# Designing a nanobody against a Bradyrhizobium response regulator

Our target was a response regulator transcription factor from Bradyrhizobium liaoningense.

Target sequence: MAAGRVAICPEISEAIARSRLQDDASVIDTLSPREFEILRMLLDGRSAEEIAAAFNLSPKTVSNYHYAIKSKLGVSSDVELVLFGLRSSLIALVEERKH

Starting nanobody, numbered sequentially along the chain: QVQLQESGGGLVQAGGSLRLSCAASGITVSGNTLAWYRQTPGKQRERIAIITDNGKISYVDSVKGRFTISRDDAKNTMYLQMNSLIPEDTAVYYCNLLYVTTDDHEEFWGRGTQVTVSS

In silico complex, binder last:
Amino acid sequence: MAAGRVAICPEISEAIARSRLQDDASVIDTLSPREFEILRMLLDGRSAEEIAAAFNLSPKTVSNYHYAIKSKLGVSSDVELVLFGLRSSLIALVEERKH
Amino acid sequence: QVQLQESGGGLVQAGGSLRLSCAASGITVSGNTLAWYRQTPGKQRERIAIITDNGKISYVDSVKGRFTISRDDAKNTMYLQMNSLIPEDTAVYYCNLLYVTTDDHEEFWGRGTQVTVSS
Repeated sequence: MAAGRVAICPEISEAIARSRLQDDASVIDTLSPREFEILRMLLDGRSAEEIAAAFNLSPKTVSNYHYAIKSKLGVSSDVELVLFGLRSSLIALVEERKH
Repeated sequence: QVQLQESGGGLVQAGGSLRLSCAASGITVSGNTLAWYRQTPGKQRERIAIITDNGKISYVDSVKGRFTISRDDAKNTMYLQMNSLIPEDTAVYYCNLLYVTTDDHEEFWGRGTQVTVSS
């Protein structure tokens, strides 16, 4: 990940290796519509409280969705989740937000 | 009390087939997300197939077309049909169950079953 300048640590190396062995589009399709909407908010940097408010859920329920999403996508950390979002084009790297 | 027990592993010649079973007790497979992982010595455990709580299925490219994940809710068992096996498929295979509710989440693992594919 050149734009993010990631220090090569075991967790990052592991996430990169995992991504090369899996069809990201196929695994994204395993998410329910609610899970996908929550994923997009997580990648947009929304807090658990903001997500809970958006869906009329408790923050604890959002935490359980967060766990389920990471599990279904095959990632084990929020760093890996962001890397997944970048390589699958769910988020884009930008220097400044102009949009 | 939740237990997942894999069976059906063994030694098979390249080109052969095996069917792995994962019998669950203390929890139902129905309505939960299930997966198969495999691990070779010195490498990270790799998820190779998933069948989600809503019935969606995904495979990694290296097994797509050769392996089929399924479940039998009446027998409370998940399966992995493995065809056209190659020596690179040699690994310990683990079943996995992801349980998520509004109040809790938990992940359960089997003990693993060895699959050895001879060249």

Every structure and outcome here came from a model's prediction, not from an experiment.

## 1. T52E

Carrying T52E in CDR2, the binder was predicted to fall far short of the parent sequence, our best design so far. T52 had rested against the target's T30 and K72, and with glutamate the model found no reliable pose. A nearby lysine might seem inviting, but the longer, charged side chain perhaps did not fit.

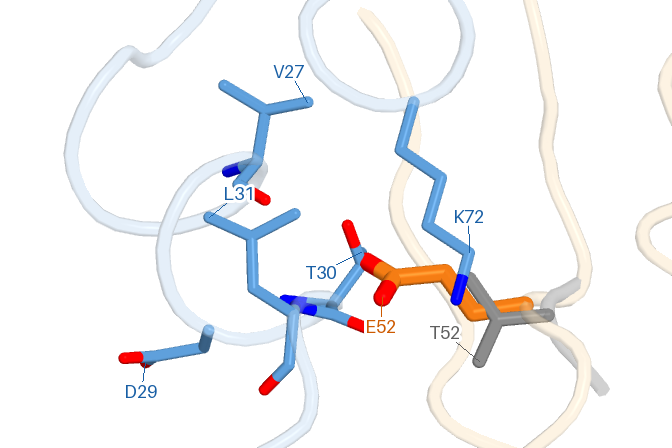
T52E overlaid on the parent's pose near target T30 and K72, with the old side chain gray, the new one orange and target residues blue. These views use one predicted model apiece and draw its polar contacts as dashes; the discussion ignores those that don't recur across predictions.

## 2. T102L

We altered CDR3 with T102L, and the predicted grip stayed about as it was. Like threonine, leucine touched the target's T61 and hydrogen-bonded through its backbone to T61 and N64, which needs no particular side chain. The binder's K56 also reached target D29, but we kept the parent.

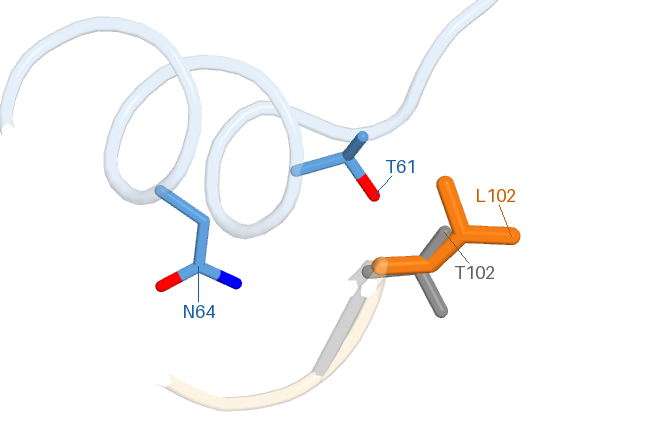
T102L beside target T61 and N64.

## 3. L98T and V100T

Here is what L98T and V100T did together: they sharply lowered predicted affinity. In CDR3, L98 had covered the target's Y67, A68 and S71, while V100 met N64 and A68. No convincing pose remained. This helical surface may prefer nonpolar partners, though we could not separate the mutations' effects.

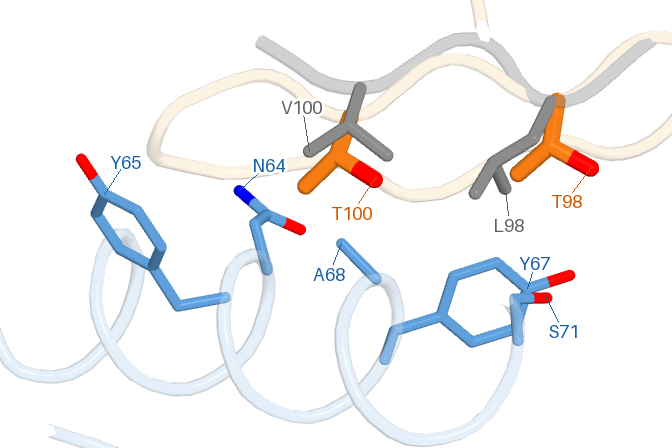
L98T and V100T overlaid on the parent's pose near target N64, Y67, A68 and S71.

## 4. D53I

Per the model, binding after D53I moved steeply downward. This CDR2 aspartate had formed a salt bridge with the target's K72, while sitting near the like-charged E35. Isoleucine left the binding mode uncertain, so any relief from repulsion apparently failed to repay what was lost.

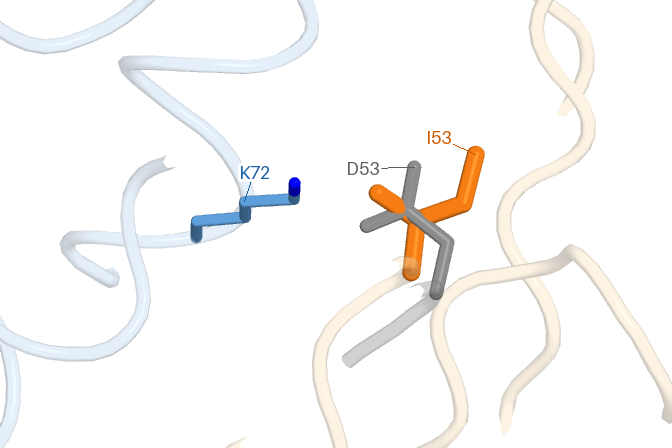
D53I overlaid on the parent's pose near target K72.

## 5. T102D

The binder bearing T102D outperformed the parent sequence in the prediction, and we carried it forward. Aspartate kept the same backbone bonds to the target's T61 and N64, and still leaned on T61. Further along CDR3, the binder's E107 now packed against target Y67. That may have helped, but nothing at position 102 itself explained the gain.

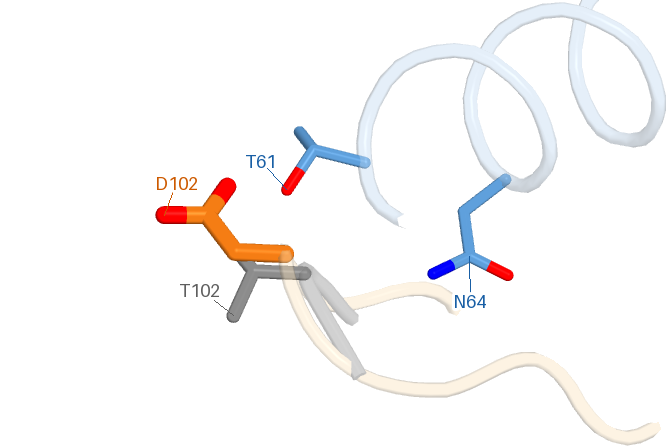
T102D beside target T61 and N64.

## 6. D53P

According to the prediction, the D53P variant bound worse than the parent sequence. The salt bridge to target K72 vanished, and proline made no lasting contact. The binder's T52 also let go of K72, and its K56 left target T30, suggesting that proline disturbed the surrounding loop.

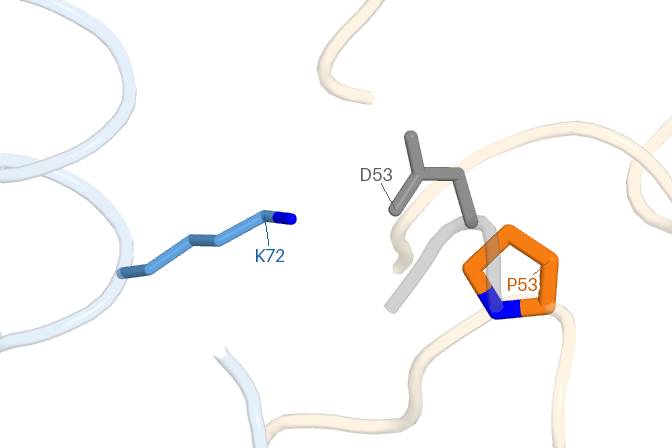
D53P near target K72.

## 7. E107Q

Carrying E107Q in CDR3, the binder was predicted to beat the parent sequence, and took its place. Glutamate had packed against and hydrogen-bonded to the target's Y67. Glutamine preserved that and added a hydrogen bond to target S71. Its neutral amide can both donate and accept, which plausibly suited these hydroxyl-bearing residues.

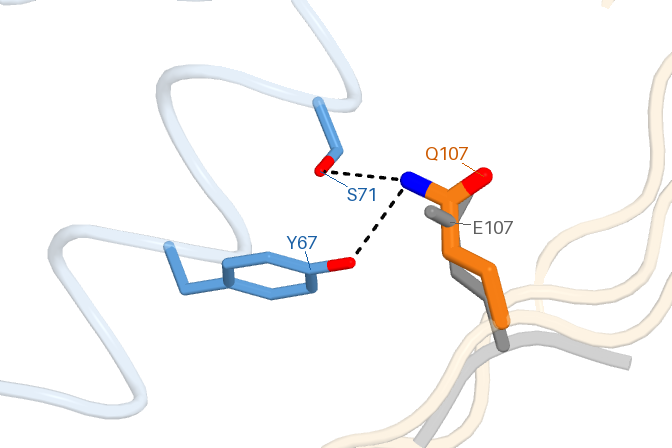
E107Q beside target Y67 and S71.

## 8. V100P

We altered CDR3 with V100P, and the modelled grip loosened drastically. Valine had sat against the target's N64 and A68, whereas proline gave no dependable pose. Its ring restricts the backbone, and may have distorted the adjoining binder residues, T101 and D102, whose backbones bonded to the target.

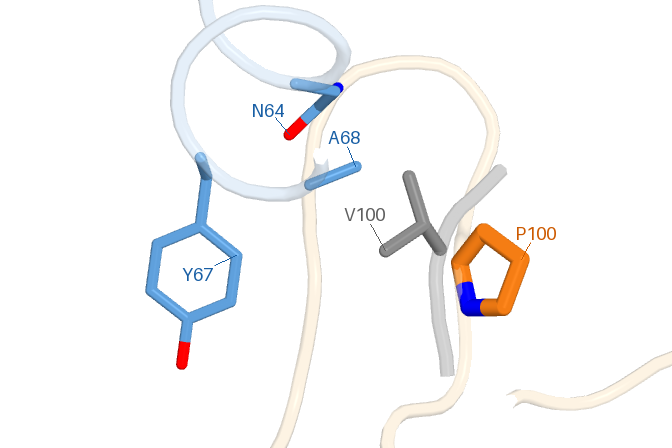
V100P overlaid on the parent's pose near target N64, Y67 and A68.

## 9. L98E

What did L98E do? It greatly lowered predicted affinity. Leucine had lain against the target's Y67 and S71, and with glutamate the model could not place the binder with confidence. Burying a charge where a hydrocarbon had been was probably too costly.

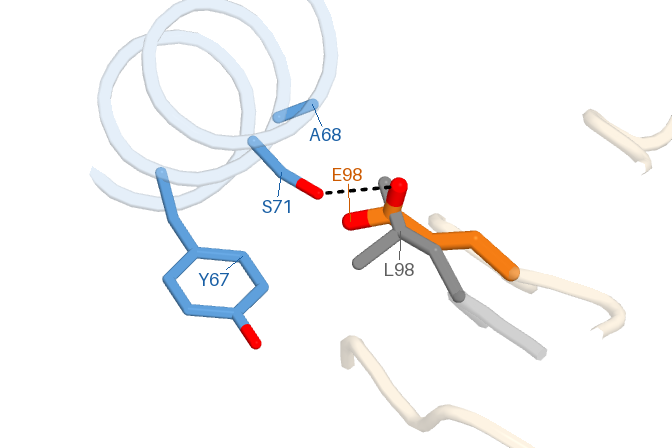
L98E near target Y67, A68 and S71.

## 10. D53Y and Q107Y

Per the model, binding after D53Y and Q107Y dropped a long way. The pair replaced the aspartate bridging to target K72 and the glutamine bonding to target Y67 and S71, and no settled pose emerged. Either bulky ring, or both, could have been responsible.

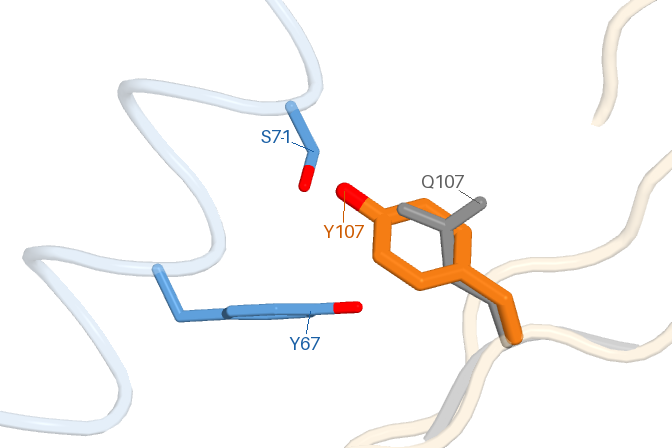
Q107Y overlaid on the parent's pose near target Y67 and S71.

## 11. Q107L

The binder bearing Q107L underperformed the parent sequence in the prediction. Leucine only grazed the target's Y67 and S71, and could not reproduce glutamine's hydrogen bonds. The binder's L98 picked up contact with target A68, but that evidently did not compensate.

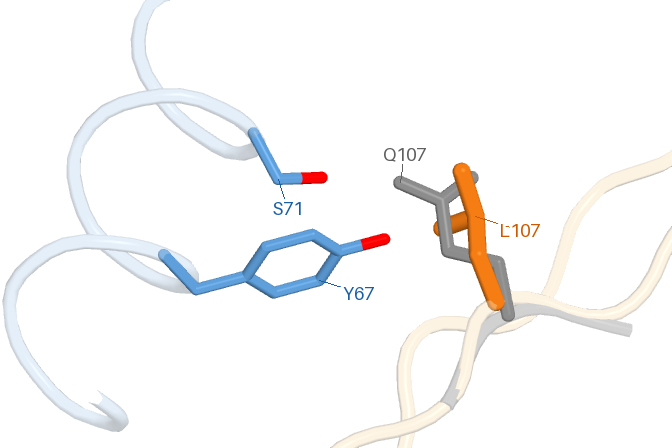
Q107L near target Y67 and S71.

## 12. S58N and Y59R

According to the prediction, the variant with S58N and Y59R in CDR2 bound better, so it became the parent sequence. S58 had touched and hydrogen-bonded to the target's S26, while N58 lay against V27 instead. Position 59 made no steady contact before or after.

Meanwhile, the binder's T52 and D53 lost their contacts with target K72, salt bridge included, and its K56 left target T30. The contacts therefore did not explain the improvement, and neither mutation could be credited alone.

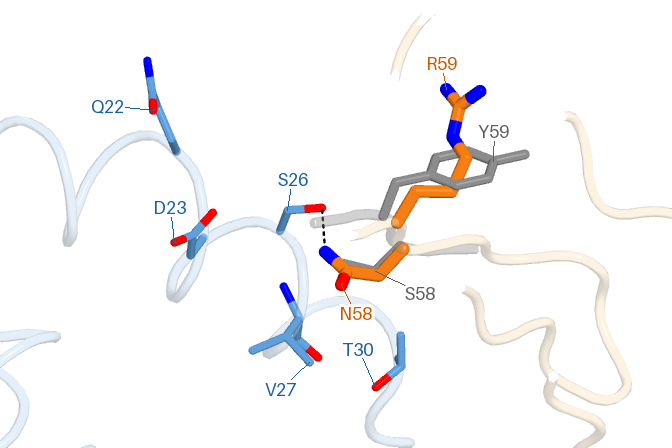
S58N and Y59R near target D23, S26, V27 and T30.

## 13. L98R and D103M

Carrying L98R and D103M in CDR3, the binder was predicted to do far worse than the parent sequence. L98 had contacted the target's Y67 and S71, and D103's backbone had bonded to target K60. No trustworthy pose survived. Given L98E, a charge at 98 was a reasonable suspect, but D103M was never tested alone.

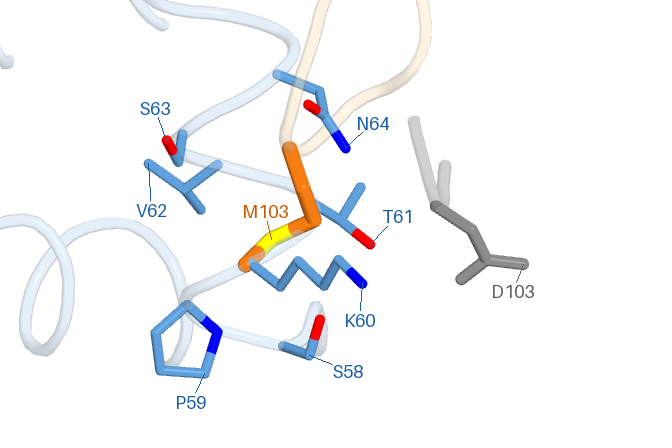
D103M overlaid on the parent's pose near target K60, T61 and N64.

## 14. L98W

We altered the binder with L98W, and its predicted hold weakened greatly. Tryptophan contacted the target's Y67, A68 and K72, where leucine had met Y67 and S71, and the pose shifted. New contacts appeared, including hydrogen bonds from binder Y37 to target S71 and from binder H105 to target E35.

However, the binder's R47 lost its bond to the backbone of target S71, and its V100 left target N64 and A68. The ring was probably too large for the original arrangement.

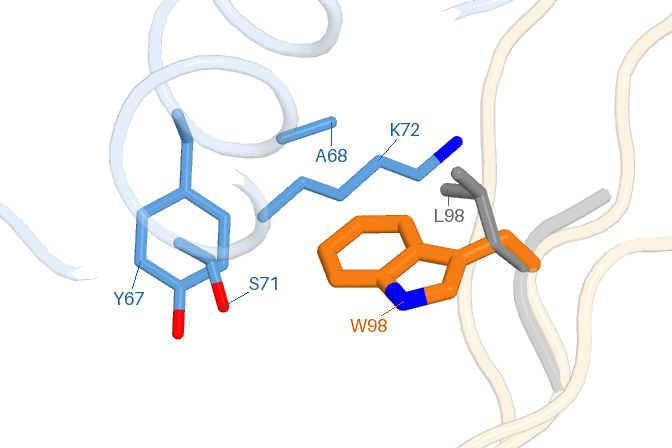
L98W near target Y67, A68, S71 and K72, with the old binder laid onto the new pose.

## 15. D102Q

Here is what D102Q did: it left predicted affinity essentially unchanged. Glutamine retained the backbone bonds to target T61 and N64 and the packing against T61, so a negative charge seemed unnecessary here. We stayed with aspartate.

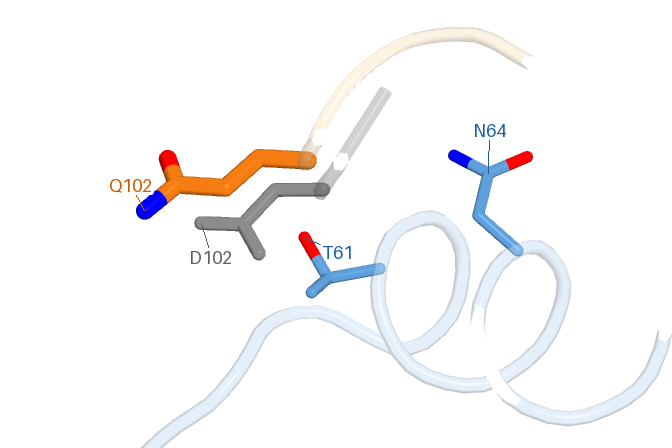
D102Q beside target T61 and N64, with the old binder laid onto the new pose.

## 16. I50A and D104G

Per the model, binding after I50A and D104G fell sharply. I50 in CDR2 had packed against the target's K72, while D104 in CDR3 only brushed target N64. The pose became uncertain. Alanine may have left a gap, or glycine may have loosened the loop, and this design could not tell us which.

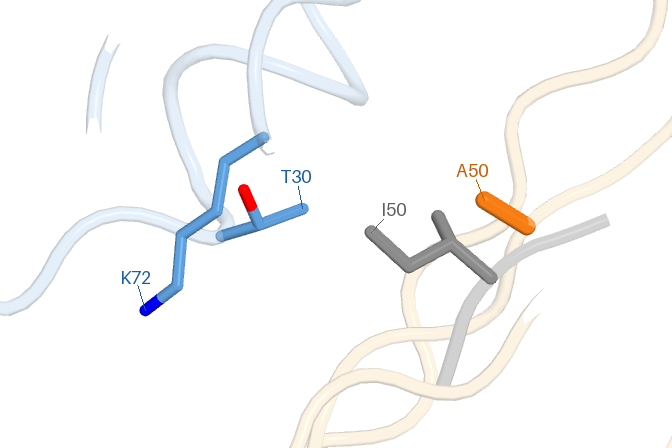
I50A near target T30 and K72.

## 17. D102S

The binder bearing D102S was predicted to perform like the parent sequence, which we retained. Even little serine held the same contacts with target T61 and N64, again suggesting that this position worked mainly through its backbone.

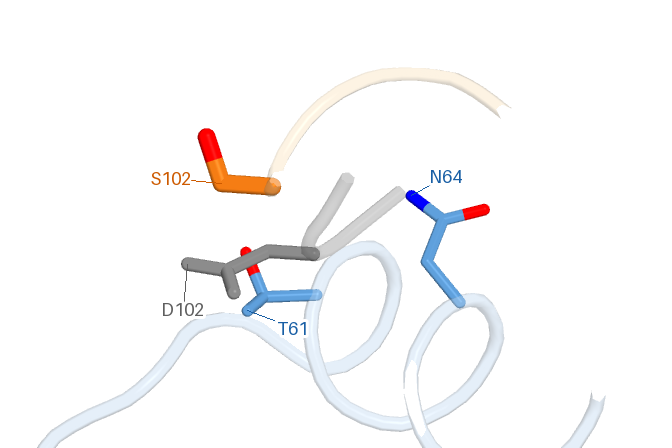
D102S beside target T61 and N64.

## 18. I50F

According to the prediction, the I50F variant bound worse than the parent sequence. Phenylalanine lay against the target's T30, whereas isoleucine had met K72. The binder's N58 also lost target V27, and its Q107 lost the bond to target S71, as though the larger ring had nudged the interface apart.

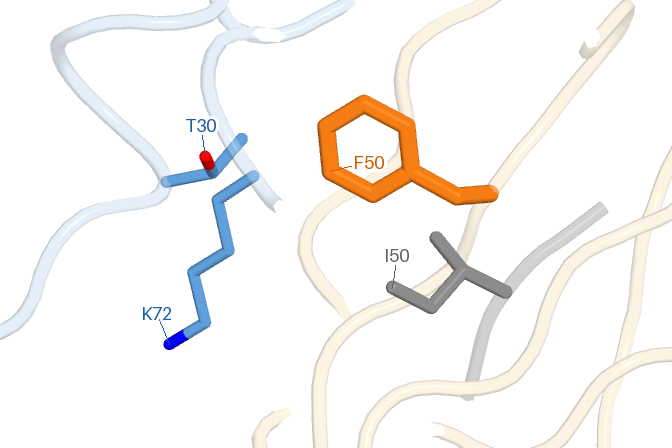
I50F near target T30 and K72.

## What this target wanted

The best was design 12, carrying S58N, Y59R, T102D and E107Q. It was predicted to bind far better than the starting nanobody, with a confidently modelled interface.

Final sequence: QVQLQESGGGLVQAGGSLRLSCAASGITVSGNTLAWYRQTPGKQRERIAIITDNGKINRVDSVKGRFTISRDDAKNTMYLQMNSLIPEDTAVYYCNLLYVTDDDHEQFWGRGTQVTVSS

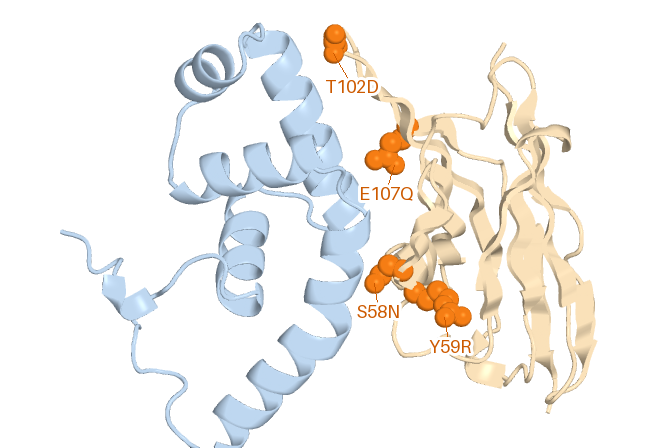
The final complex, with the target pale blue, the binder pale orange and side chains that differ from the start as orange spheres.

The predictions favored CDR3 lying along the target's helix from K60 to S71. They preferred modestly sized nonpolar side chains at binder L98 and V100, and a hydrogen-bonding glutamine at 107, facing target Y67 and S71. The backbone of binder residues 101 to 103 bonded to target K60, T61 and N64, with the side chain at 102 fairly free to vary. Binder H105 also engaged target N64 and Y67, though it was never mutated.

Alongside, the untested framework residue R47 held the target's backbone at S71 and K72. In CDR2, the predictions favored aliphatic I50 against target K72, small T52 against target T30, and N58, by target V27, paired with R59. Aspartate at 53 beat every replacement tried, although the final design lacked its salt bridge.

On the binder, the predictions argued against glutamate at 52 or 98, large rings at 50 or 98, proline at 53 or 100, and leucine at 107.